# Shaping a minibinder against an HPt domain protein

The target was an alphaproteobacterial protein containing a histidine phosphotransfer (HPt) domain, and its sequence may cover only that domain.

Target sequence: MPHRLHKETPQLVAAFEKRLGNDKIELLSTADCLYASGSKVDFEVVRYIAHRIVGSARLFGCEDLTKPALDVQRLVENGADTDVVIQAVKKLADLIDRKLVEGIPGPDLSGLKLH

The binder had 65 residues in three helices.

Starting sequence: SEEEIEEKLKILKKALEIRDKIDIKKIRKLRKAKNPEEAEEFMKKFKSGPFDSFQDFIKEVLKLL

Modelled complex:
């Protein structure tokens, strides 16, 4: 039976969609804080969330989020200007919205090893 | 096999839940820093993502099972 049709897949997809939605909200909220004051904590929260998305996107069928999320992560790590980081965050958030509207195709079990 | 698919889906769900708890705890700790020095210490101590893939994280989760 294909993993996309397994009865457990809808619950897993919903859980990841909720996580992406929360990530979008946290990213945009933190970007507003960067615009206002630019604290080091806000930059690290952005970097951390972006890095988490990089690590999970492919496995949950969202490979097209990988490069935008990595761009955000790298911009923060390299000390890019606040405006550049904010625009990258907004681009990532827009793509998350697009994935949530389209629906996530489901996890890619072919890459998952249990050993 | 159907058993293999089900096992992978259960482990993936468990890994997502565990990582979510870890991530929430890290972010809360960072935002609760009392002063800039404590915040910088937390940022230095937080390994913020050597897990280049969820597969590497799953290996860590399996050590707990």
């Amino acid at each position: 039976m294909p993993h996309r049709l397994h009865k457990e897949t809808p619950q897993l997809v919903a859980a990841f969609e909720k996580r992406l939605g929360n990530d979008k909200i946290e990213l945009l909220s933190t970007a507003d804080c960067l615009y206002a004051s630019g604290s080091k904590v806000d930059f690290e929260v952005v970097r951390y969330i972006a890095h988490r998305i990089v690590g999970s996107a492919r496995l949950f069928g969202c490979e097209d989020l990988t490069k935008p999320a990595l761009d955000v992560q790298r911009l923060v790590e390299n000390g890019a200007d606040t405006d550049v980081v904010i625009q990258a965050v907004k681009k990532l958030a827009d793509l998350i919205d697009r994935k949530l509207v389209e629906g996530i195709p489901g996890p890619d079990l072919s890459g998952l090893k249990l050993h | 096999s159907e058993e293999e698919i089900e096992e992978k889906l259960k482990i993936l769900k468990k890994a997502l839940e565990i990582r979510d708890k870890i991530d929430i705890k890290k972010i809360r700790k960072l935002r609760k820093a009392k002063n800039p020095e404590e915040a910088e210490e937390f940022m230095k101590k937080f390994k913020s993502g050597p897990f280049d893939s969820f597969q590497d994280f799953i290996k860590e989760v399996l050590k707990l099972l």

The target's site was largely helical, with a hydrophobic patch (Leu12, Phe16, Leu59, Phe60), a charged region around Tyr48, and a loop carrying Leu109, Leu112 and Leu114.

All structures and binding effects here are a prediction model's presumably reasonable estimates, not measurements. Each step substituted binder residues in the incumbent, the best design up to then.

## Step 1: Glu7 to Asn, Arg19 to Lys, Arg31 to Tyr

In the binder's first helix, Glu7 lay against target Leu114 and Arg19 against Arg52, while Arg31 formed salt bridges with target Glu26 and Asp42. Swapping in Asn, Lys and Tyr gave a much weaker predicted binder. No reliable pose emerged, but tyrosine could not have supplied the charge for those bridges.

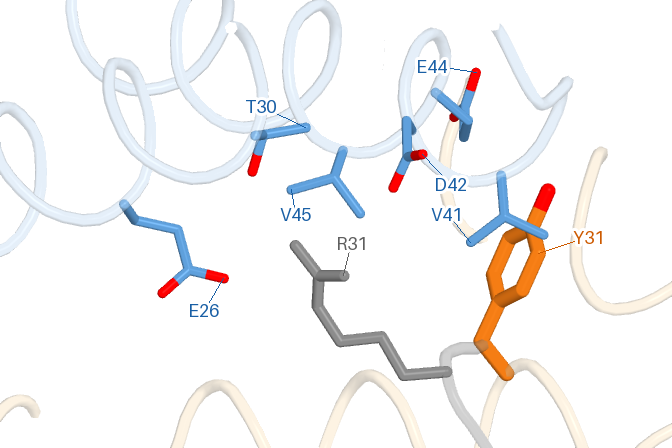
Arg31 to Tyr, overlaid on the earlier pose near target Glu26 and Asp42, with the old side chain gray, the new orange and target residues blue. In every panel, a dashed line is a polar contact in that particular model; the text counts only contacts that most of the models share.

## Step 2: Glu2 to Ile, Met43 to Ile

Binder Glu2 grazed target Met1, and Met43, in the second helix, rested on target Lys40 and Glu44. With both isoleucines, predicted binding came out stronger, making this the incumbent. Ile2 had no lasting partner and Ile43 retained Glu44, so the contacts did not explain the gain.

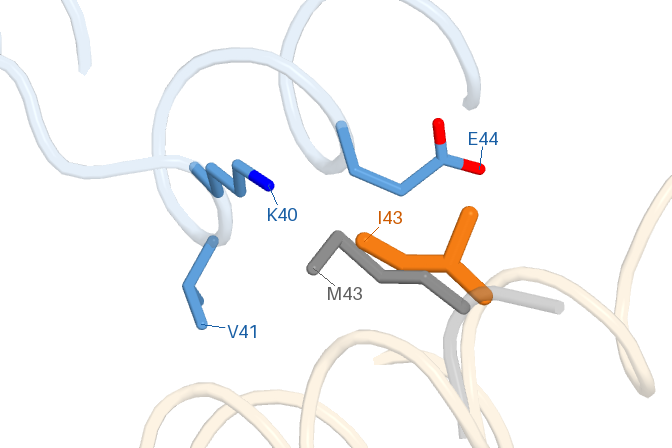
Met43 to Ile beside target Lys40, Val41 and Glu44.

## Step 3: Leu12 to Lys, Ile27 to Met

Binder Leu12 sat among target Leu12, Leu59, Phe60 and Pro107, and Ile27 met Tyr48 and Ile49. One would expect this variant to bind far more weakly than the incumbent. Its placement was uncertain, though burying a charge in the hydrophobic patch was a plausible cause.

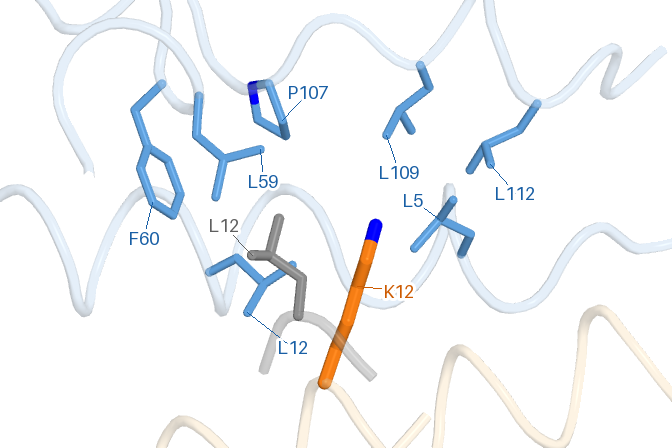
Leu12 to Lys among target Leu12, Leu59 and Phe60.

## Step 4: Ser48 to Gly, Gln55 to Met

Binder Ser48 had no regular partner, and Gln55, in the third helix, brushed target Gly111 and Lys113. With Gly and Met, the binder was predicted to grip much worse. No dependable pose was found; the flexible glycine may have loosened the second helix.

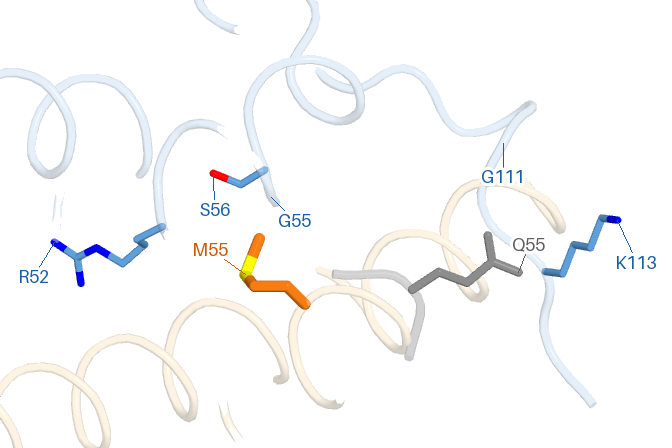
Gln55 to Met, overlaid on the earlier pose near target Gly111 and Lys113.

## Step 5: Ile5 to Ala, Gln55 to Met

Binder Ile5 leaned on target His3, while Gln55 lay at the fringe of the target's loop. With Ala and Met introduced, predicted affinity fell. Ala5 only skimmed target His6, and Met55 met Gly55. Binder Glu7 and Lys8 lost contacts with the loop, suggesting a looser hold there.

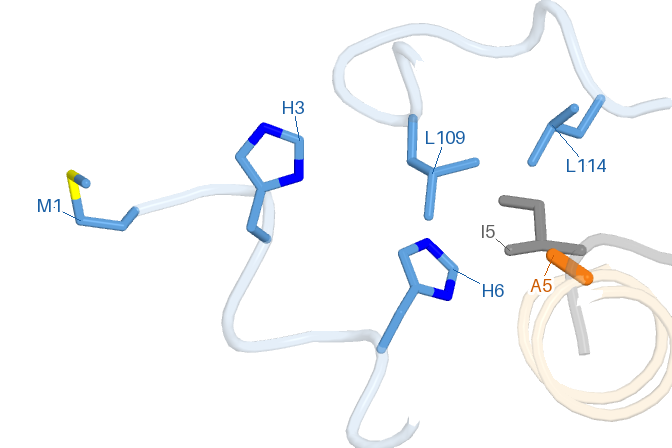
Ile5 to Ala near target His3 and His6.

## Step 6: Asp52 to Gly, Glu60 to Lys

Asp52, in a binder loop, lightly touched target His51 and Gly55; Glu60 had no consistent partner. This pair seemed to leave predicted affinity lower. Neither new residue engaged the target, and the first helix lost contacts with target His3, Leu109 and Leu114, perhaps because the binder shifted.

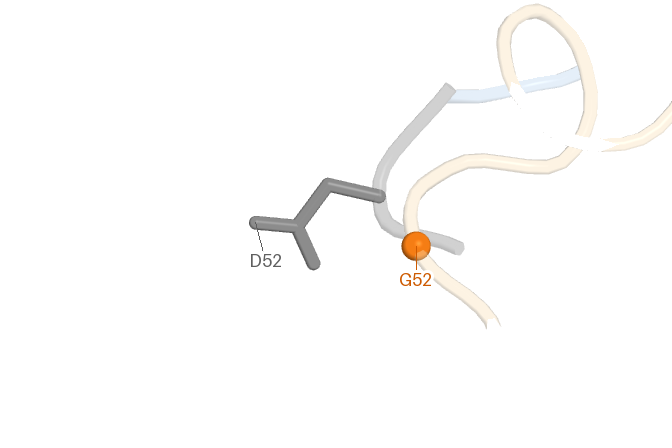
Asp52 to Gly, with the old binder overlaid on the new pose and no target residue near enough to draw.

## Step 7: Leu12 to Ala, Lys13 to His

Binder Leu12 occupied the hydrophobic patch, and Lys13 grazed target Gln11 and Leu12. Swapping in Ala and His produced a far weaker predicted binder, with no trustworthy pose. Alanine probably left the patch underfilled. Together with step 3, this suggested that position 12 needed nonpolar bulk.

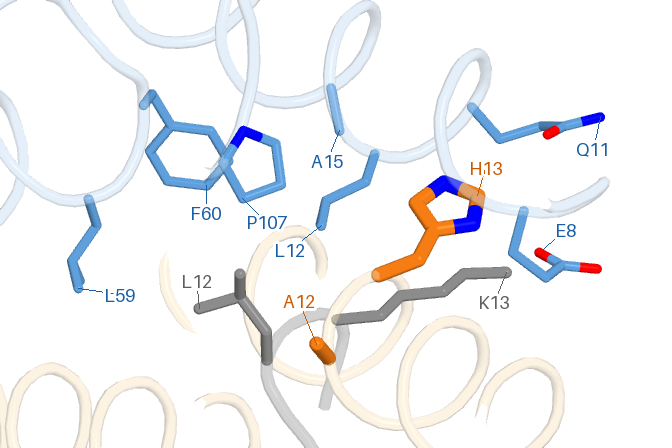
Leu12 to Ala and Lys13 to His near target Gln11, Leu12 and Phe60.

## Step 8: Ile5 to Tyr, Asp23 to Val

Binder Ile5 touched target His3, while Asp23 hydrogen-bonded to target Tyr48 and paired with Arg52. With Tyr and Val, computed binding came out far weaker than the incumbent's. The pose was unresolved, but valine's side chain could make neither polar interaction.

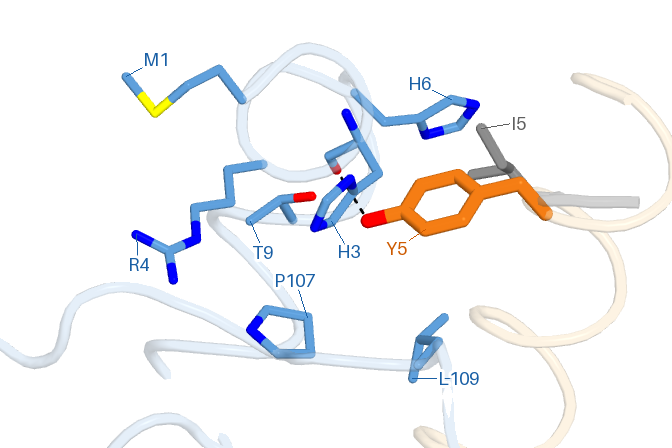
Ile5 to Tyr near target His3, His6 and Leu109.

## Step 9: Lys26 to Tyr, Ser53 to Asp

Binder Lys26 lay along target Tyr48, and Ser53, in a loop, had no stable partner. One would expect this variant to bind more tightly, and it became the incumbent. Tyr26 kept Tyr48 while packing against and hydrogen-bonding to target Glu44, a plausible benefit of a ring tipped with a hydroxyl. Asp53 only brushed target His51, but neighboring Asp52 gained a salt bridge to Arg47, so either substitution could have helped.

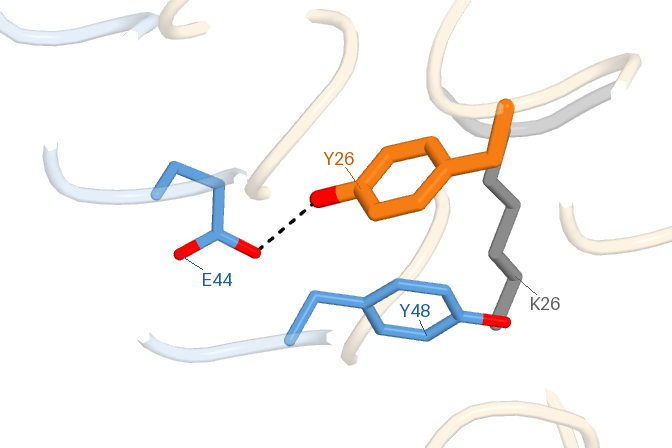
Lys26 to Tyr beside target Glu44 and Tyr48.

## Step 10: Leu16 to Phe, Asp23 to Trp

Binder Leu16 rested on target Phe60; Asp23 bridged to target Arg19 and Arg52 and hydrogen-bonded to Tyr48. With both aromatics, the binder was predicted to grip far worse. Phe16 reached target Ala15, Phe16 and Arg19 as well, and Trp23 spread across Glu26, Tyr48, Ile49 and Arg52. The wider packing apparently could not offset lost polar bonds or possible crowding.

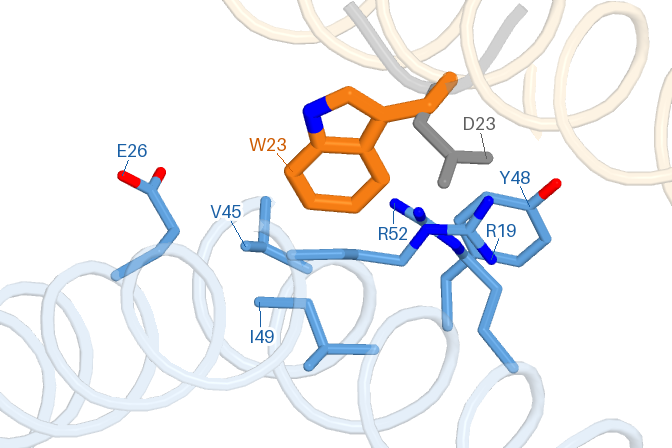
Asp23 to Trp among target Glu26, Tyr48, Ile49 and Arg52.

## Step 11: Ile11 to Leu, Asp52 to Ile

Binder Ile11 touched target Leu114, while Asp52 paired with target Arg47 and made a backbone hydrogen bond to His51. With Leu and Ile introduced, predicted affinity fell sharply. Neither held a steady contact, so the likely cost was the loss of the salt bridge, the Leu114 packing, or both.

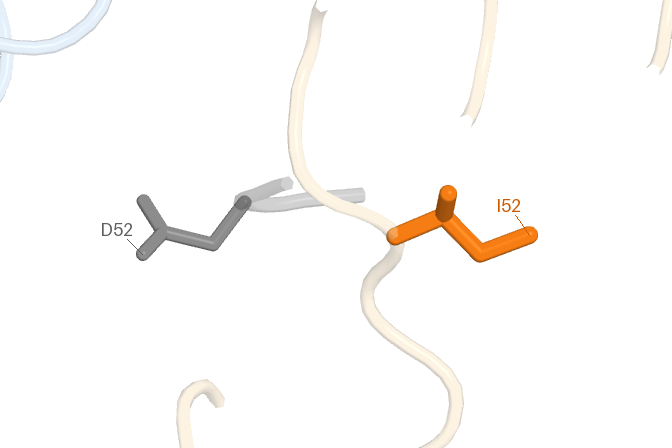
Asp52 to Ile, with the old binder overlaid on the new pose and no target residue within drawing range.

## Step 12: Leu30 to Ala, Ile58 to Met

Binder Leu30 lay against target Glu44, and Ile58, in the third helix, grazed Leu112. These substitutions appeared to leave predicted affinity much lower. No convincing pose emerged; changing two hydrophobic residues may have disturbed the binder's own packing.

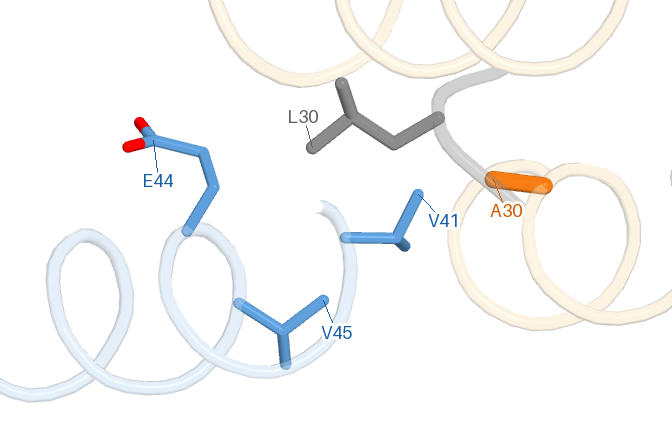
Leu30 to Ala near target Val41, Glu44 and Val45.

## Step 13: Ile5 to Leu, Leu30 to Met, Ala39 to Pro

Binder Ile5 met target His3, Leu30 met Glu44, and Ala39 skimmed Val41. Swapping in all three gave a much weaker predicted binder. Leu5 moved to target Leu5 and Leu109, Met30 added Val45, and Pro39 had no steady partner. Binder Tyr26 stopped packing against Glu44, and proline may have distorted the second helix.

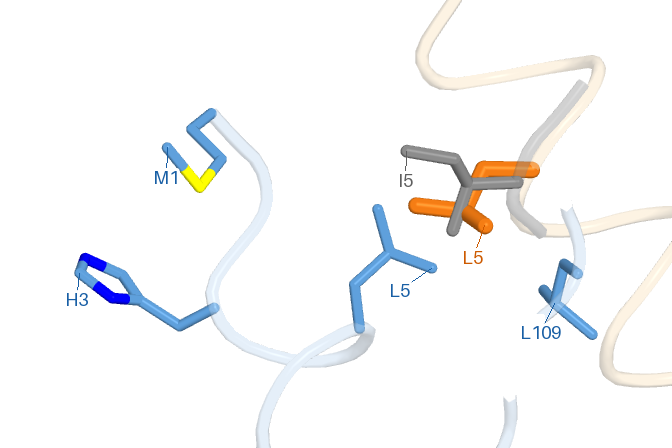
Ile5 to Leu near target His3, Leu5 and Leu109.

## Step 14: Arg19 to Gln, Asp23 to Ser

Binder Arg19 touched target Arg19 and hydrogen-bonded to Tyr48, with its charge close to Arg52. Asp23 paired with both target arginines and also bonded to Tyr48. With Gln and Ser, predicted binding came out stronger, giving a new incumbent. Gln19 hydrogen-bonded to target Arg19 and lay against Arg52, while Ser23 hydrogen-bonded to Tyr48 and Arg52. The neutral pair probably relieved repulsion while preserving polar contacts, even without the salt bridges.

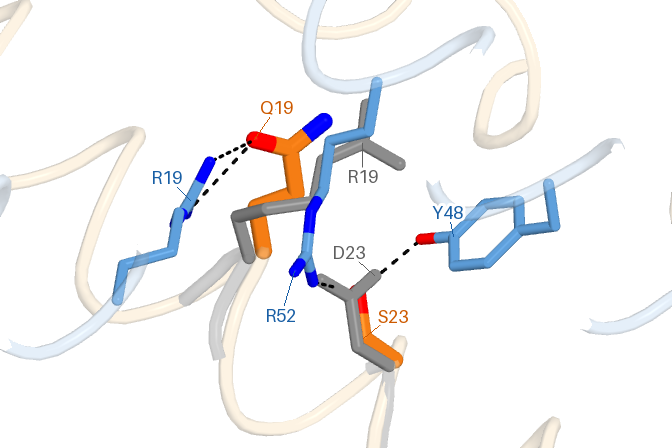
Arg19 to Gln and Asp23 to Ser facing target Arg19, Tyr48 and Arg52.

## Step 15: Leu16 to Glu, Ile58 to Thr

Binder Leu16 touched target Phe60 and made a backbone hydrogen bond to Arg19; Ile58 rested on Leu112. One would expect this variant to bind more weakly. Glu16 gained a salt bridge to target Arg19, but binder Asp20 lost its own, and Thr58 hardly reached Leu112. Polar groups likely suited these hydrophobic contacts poorly.

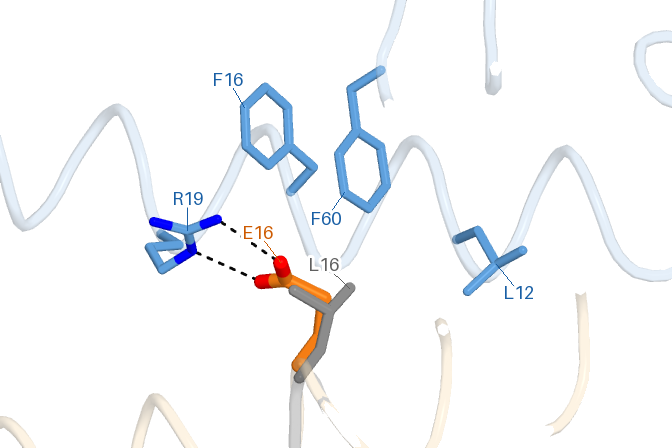
Leu16 to Glu near target Phe16, Arg19 and Phe60.

## Step 16: Leu9 to Tyr, Ile58 to Glu

Binder Leu9 nestled among target Leu12, Pro107 and Leu109, and Ile58 touched Leu112. With Tyr and Glu, the binder's modelled grip was worse. Tyr9 hydrogen-bonded to the Pro107 backbone, but Glu58 only grazed target Arg58 and Leu112, and binder Phe54 lost Leu59. Poorer third-helix packing may have outweighed the new bond.

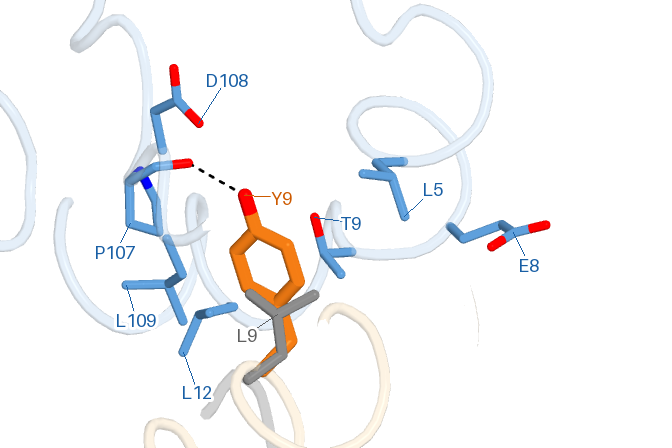
Leu9 to Tyr among target Leu12, Pro107 and Leu109.

## Step 17: Ile5 to Thr, Ile11 to Val, Gln19 to Met

Binder Ile5 now touched target Leu109, Ile11 touched Leu114, and Gln19 lay against Arg52 while hydrogen-bonding to Arg19. With all three substitutions introduced, predicted affinity rose, and the variant became the incumbent. Thr5 met target Leu5, Val11 kept Leu114, and Met19 kept Arg52 without the hydrogen bond. Methionine may have suited the arginine's aliphatic stem, though its contribution was not isolated.

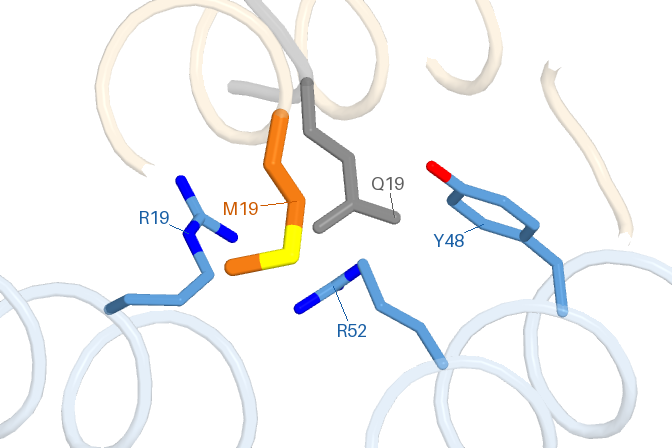
Gln19 to Met near target Arg19, Tyr48 and Arg52.

## Step 18: Met19 to Gln, Phe46 to Asn

Binder Met19 rested on target Arg52, and Phe46, in the second helix, on Tyr48. This pair seemed to leave predicted affinity lower. Gln19 recovered its hydrogen bond to target Arg19, but Asn46 made no lasting contact and binder Leu12 lost Phe60. The missing aromatic packing was a plausible cause, as was the loss of methionine.

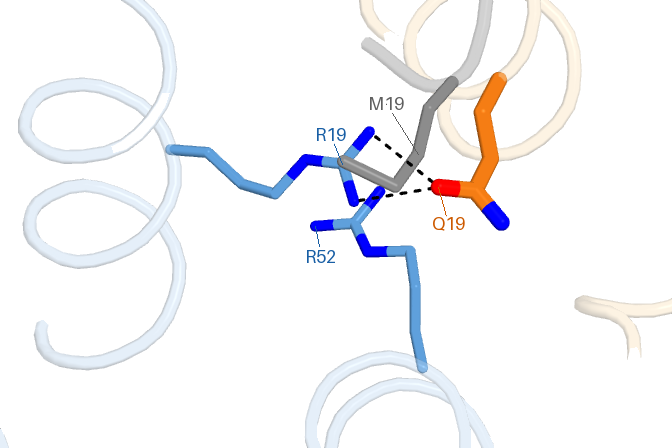
Met19 to Gln beside target Arg19 and Arg52.

## Step 19: Tyr26 to Ile, Ala39 to Val

Binder Tyr26 lay against target Glu44 and Tyr48, hydrogen-bonding to the former, while Ala39 brushed Val41. Swapping in Ile and Val gave a far weaker predicted binder. Ile26 retained only Tyr48, Val39 had no steady partner, and binder Ile43 and Phe46 lost their target contacts. Losing the hydroxyl, adding bulk at position 39, or both may have unseated the second helix.

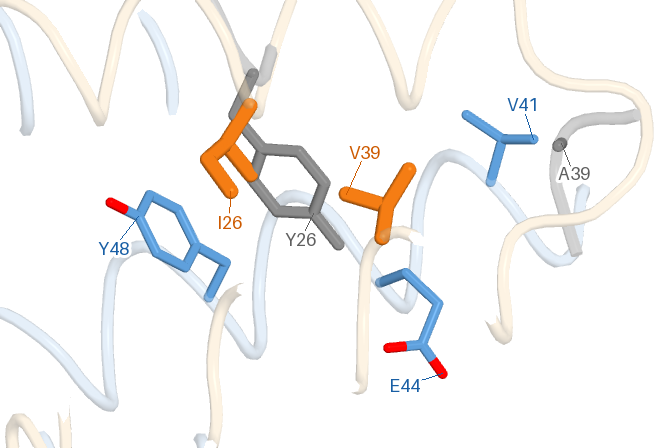
Tyr26 to Ile and Ala39 to Val near target Val41, Glu44 and Tyr48.

## The final design

The best design came from step 17 and also carried the substitutions of steps 2, 9 and 14, with Met replacing Gln19. It was predicted to bind far better than the start, through a confidently modelled interface.

Final sequence: SIEETEEKLKVLKKALEIMDKISIKYIRKLRKAKNPEEAEEFIKKFKSGPFDDFQDFIKEVLKLL

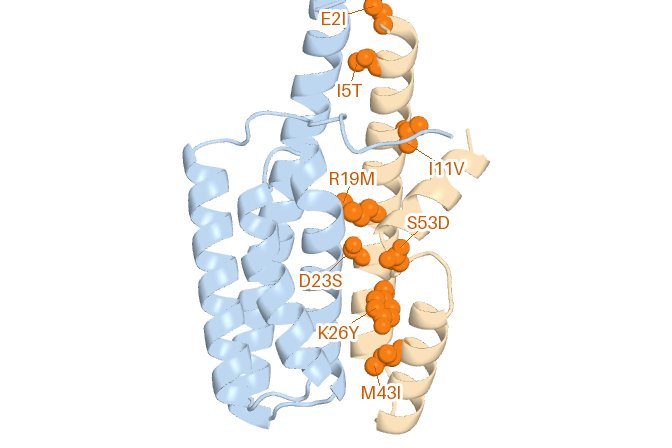
The final complex, with the target pale blue, the binder pale orange and side chains differing from the start as orange spheres.

## What the target wants from a binder

Because substitutions always came in groups, these preferences are inferences. The predictions favored aliphatic side chains at binder positions 9, 12 and 16, with Phe54, over the target's hydrophobic patch. Against the target's leucine-rich loop, they favored retaining Lys8, which bonded to its backbone, along with a branched nonpolar residue at 11 and Ile58. Threonine suited position 5.

Opposite target Arg52, the predictions favored an uncharged residue at binder position 19 and a small hydrogen-bonding one at 23. Binder Tyr26, Ile27 and Phe46 surrounded target Tyr48, with Tyr26 also bonding to Glu44. Complementary charges completed the interface: binder Asp20 with target Arg19, Arg31 with Glu26 and Asp42, Glu40 with Lys40, and Asp52 with Arg47.

The predictions argued against charge or lost bulk at binder position 12, hydrophobic residues at 23, polar residues at 58, and glycine or proline in the second helix. Extra contacts alone did not ensure better predicted binding.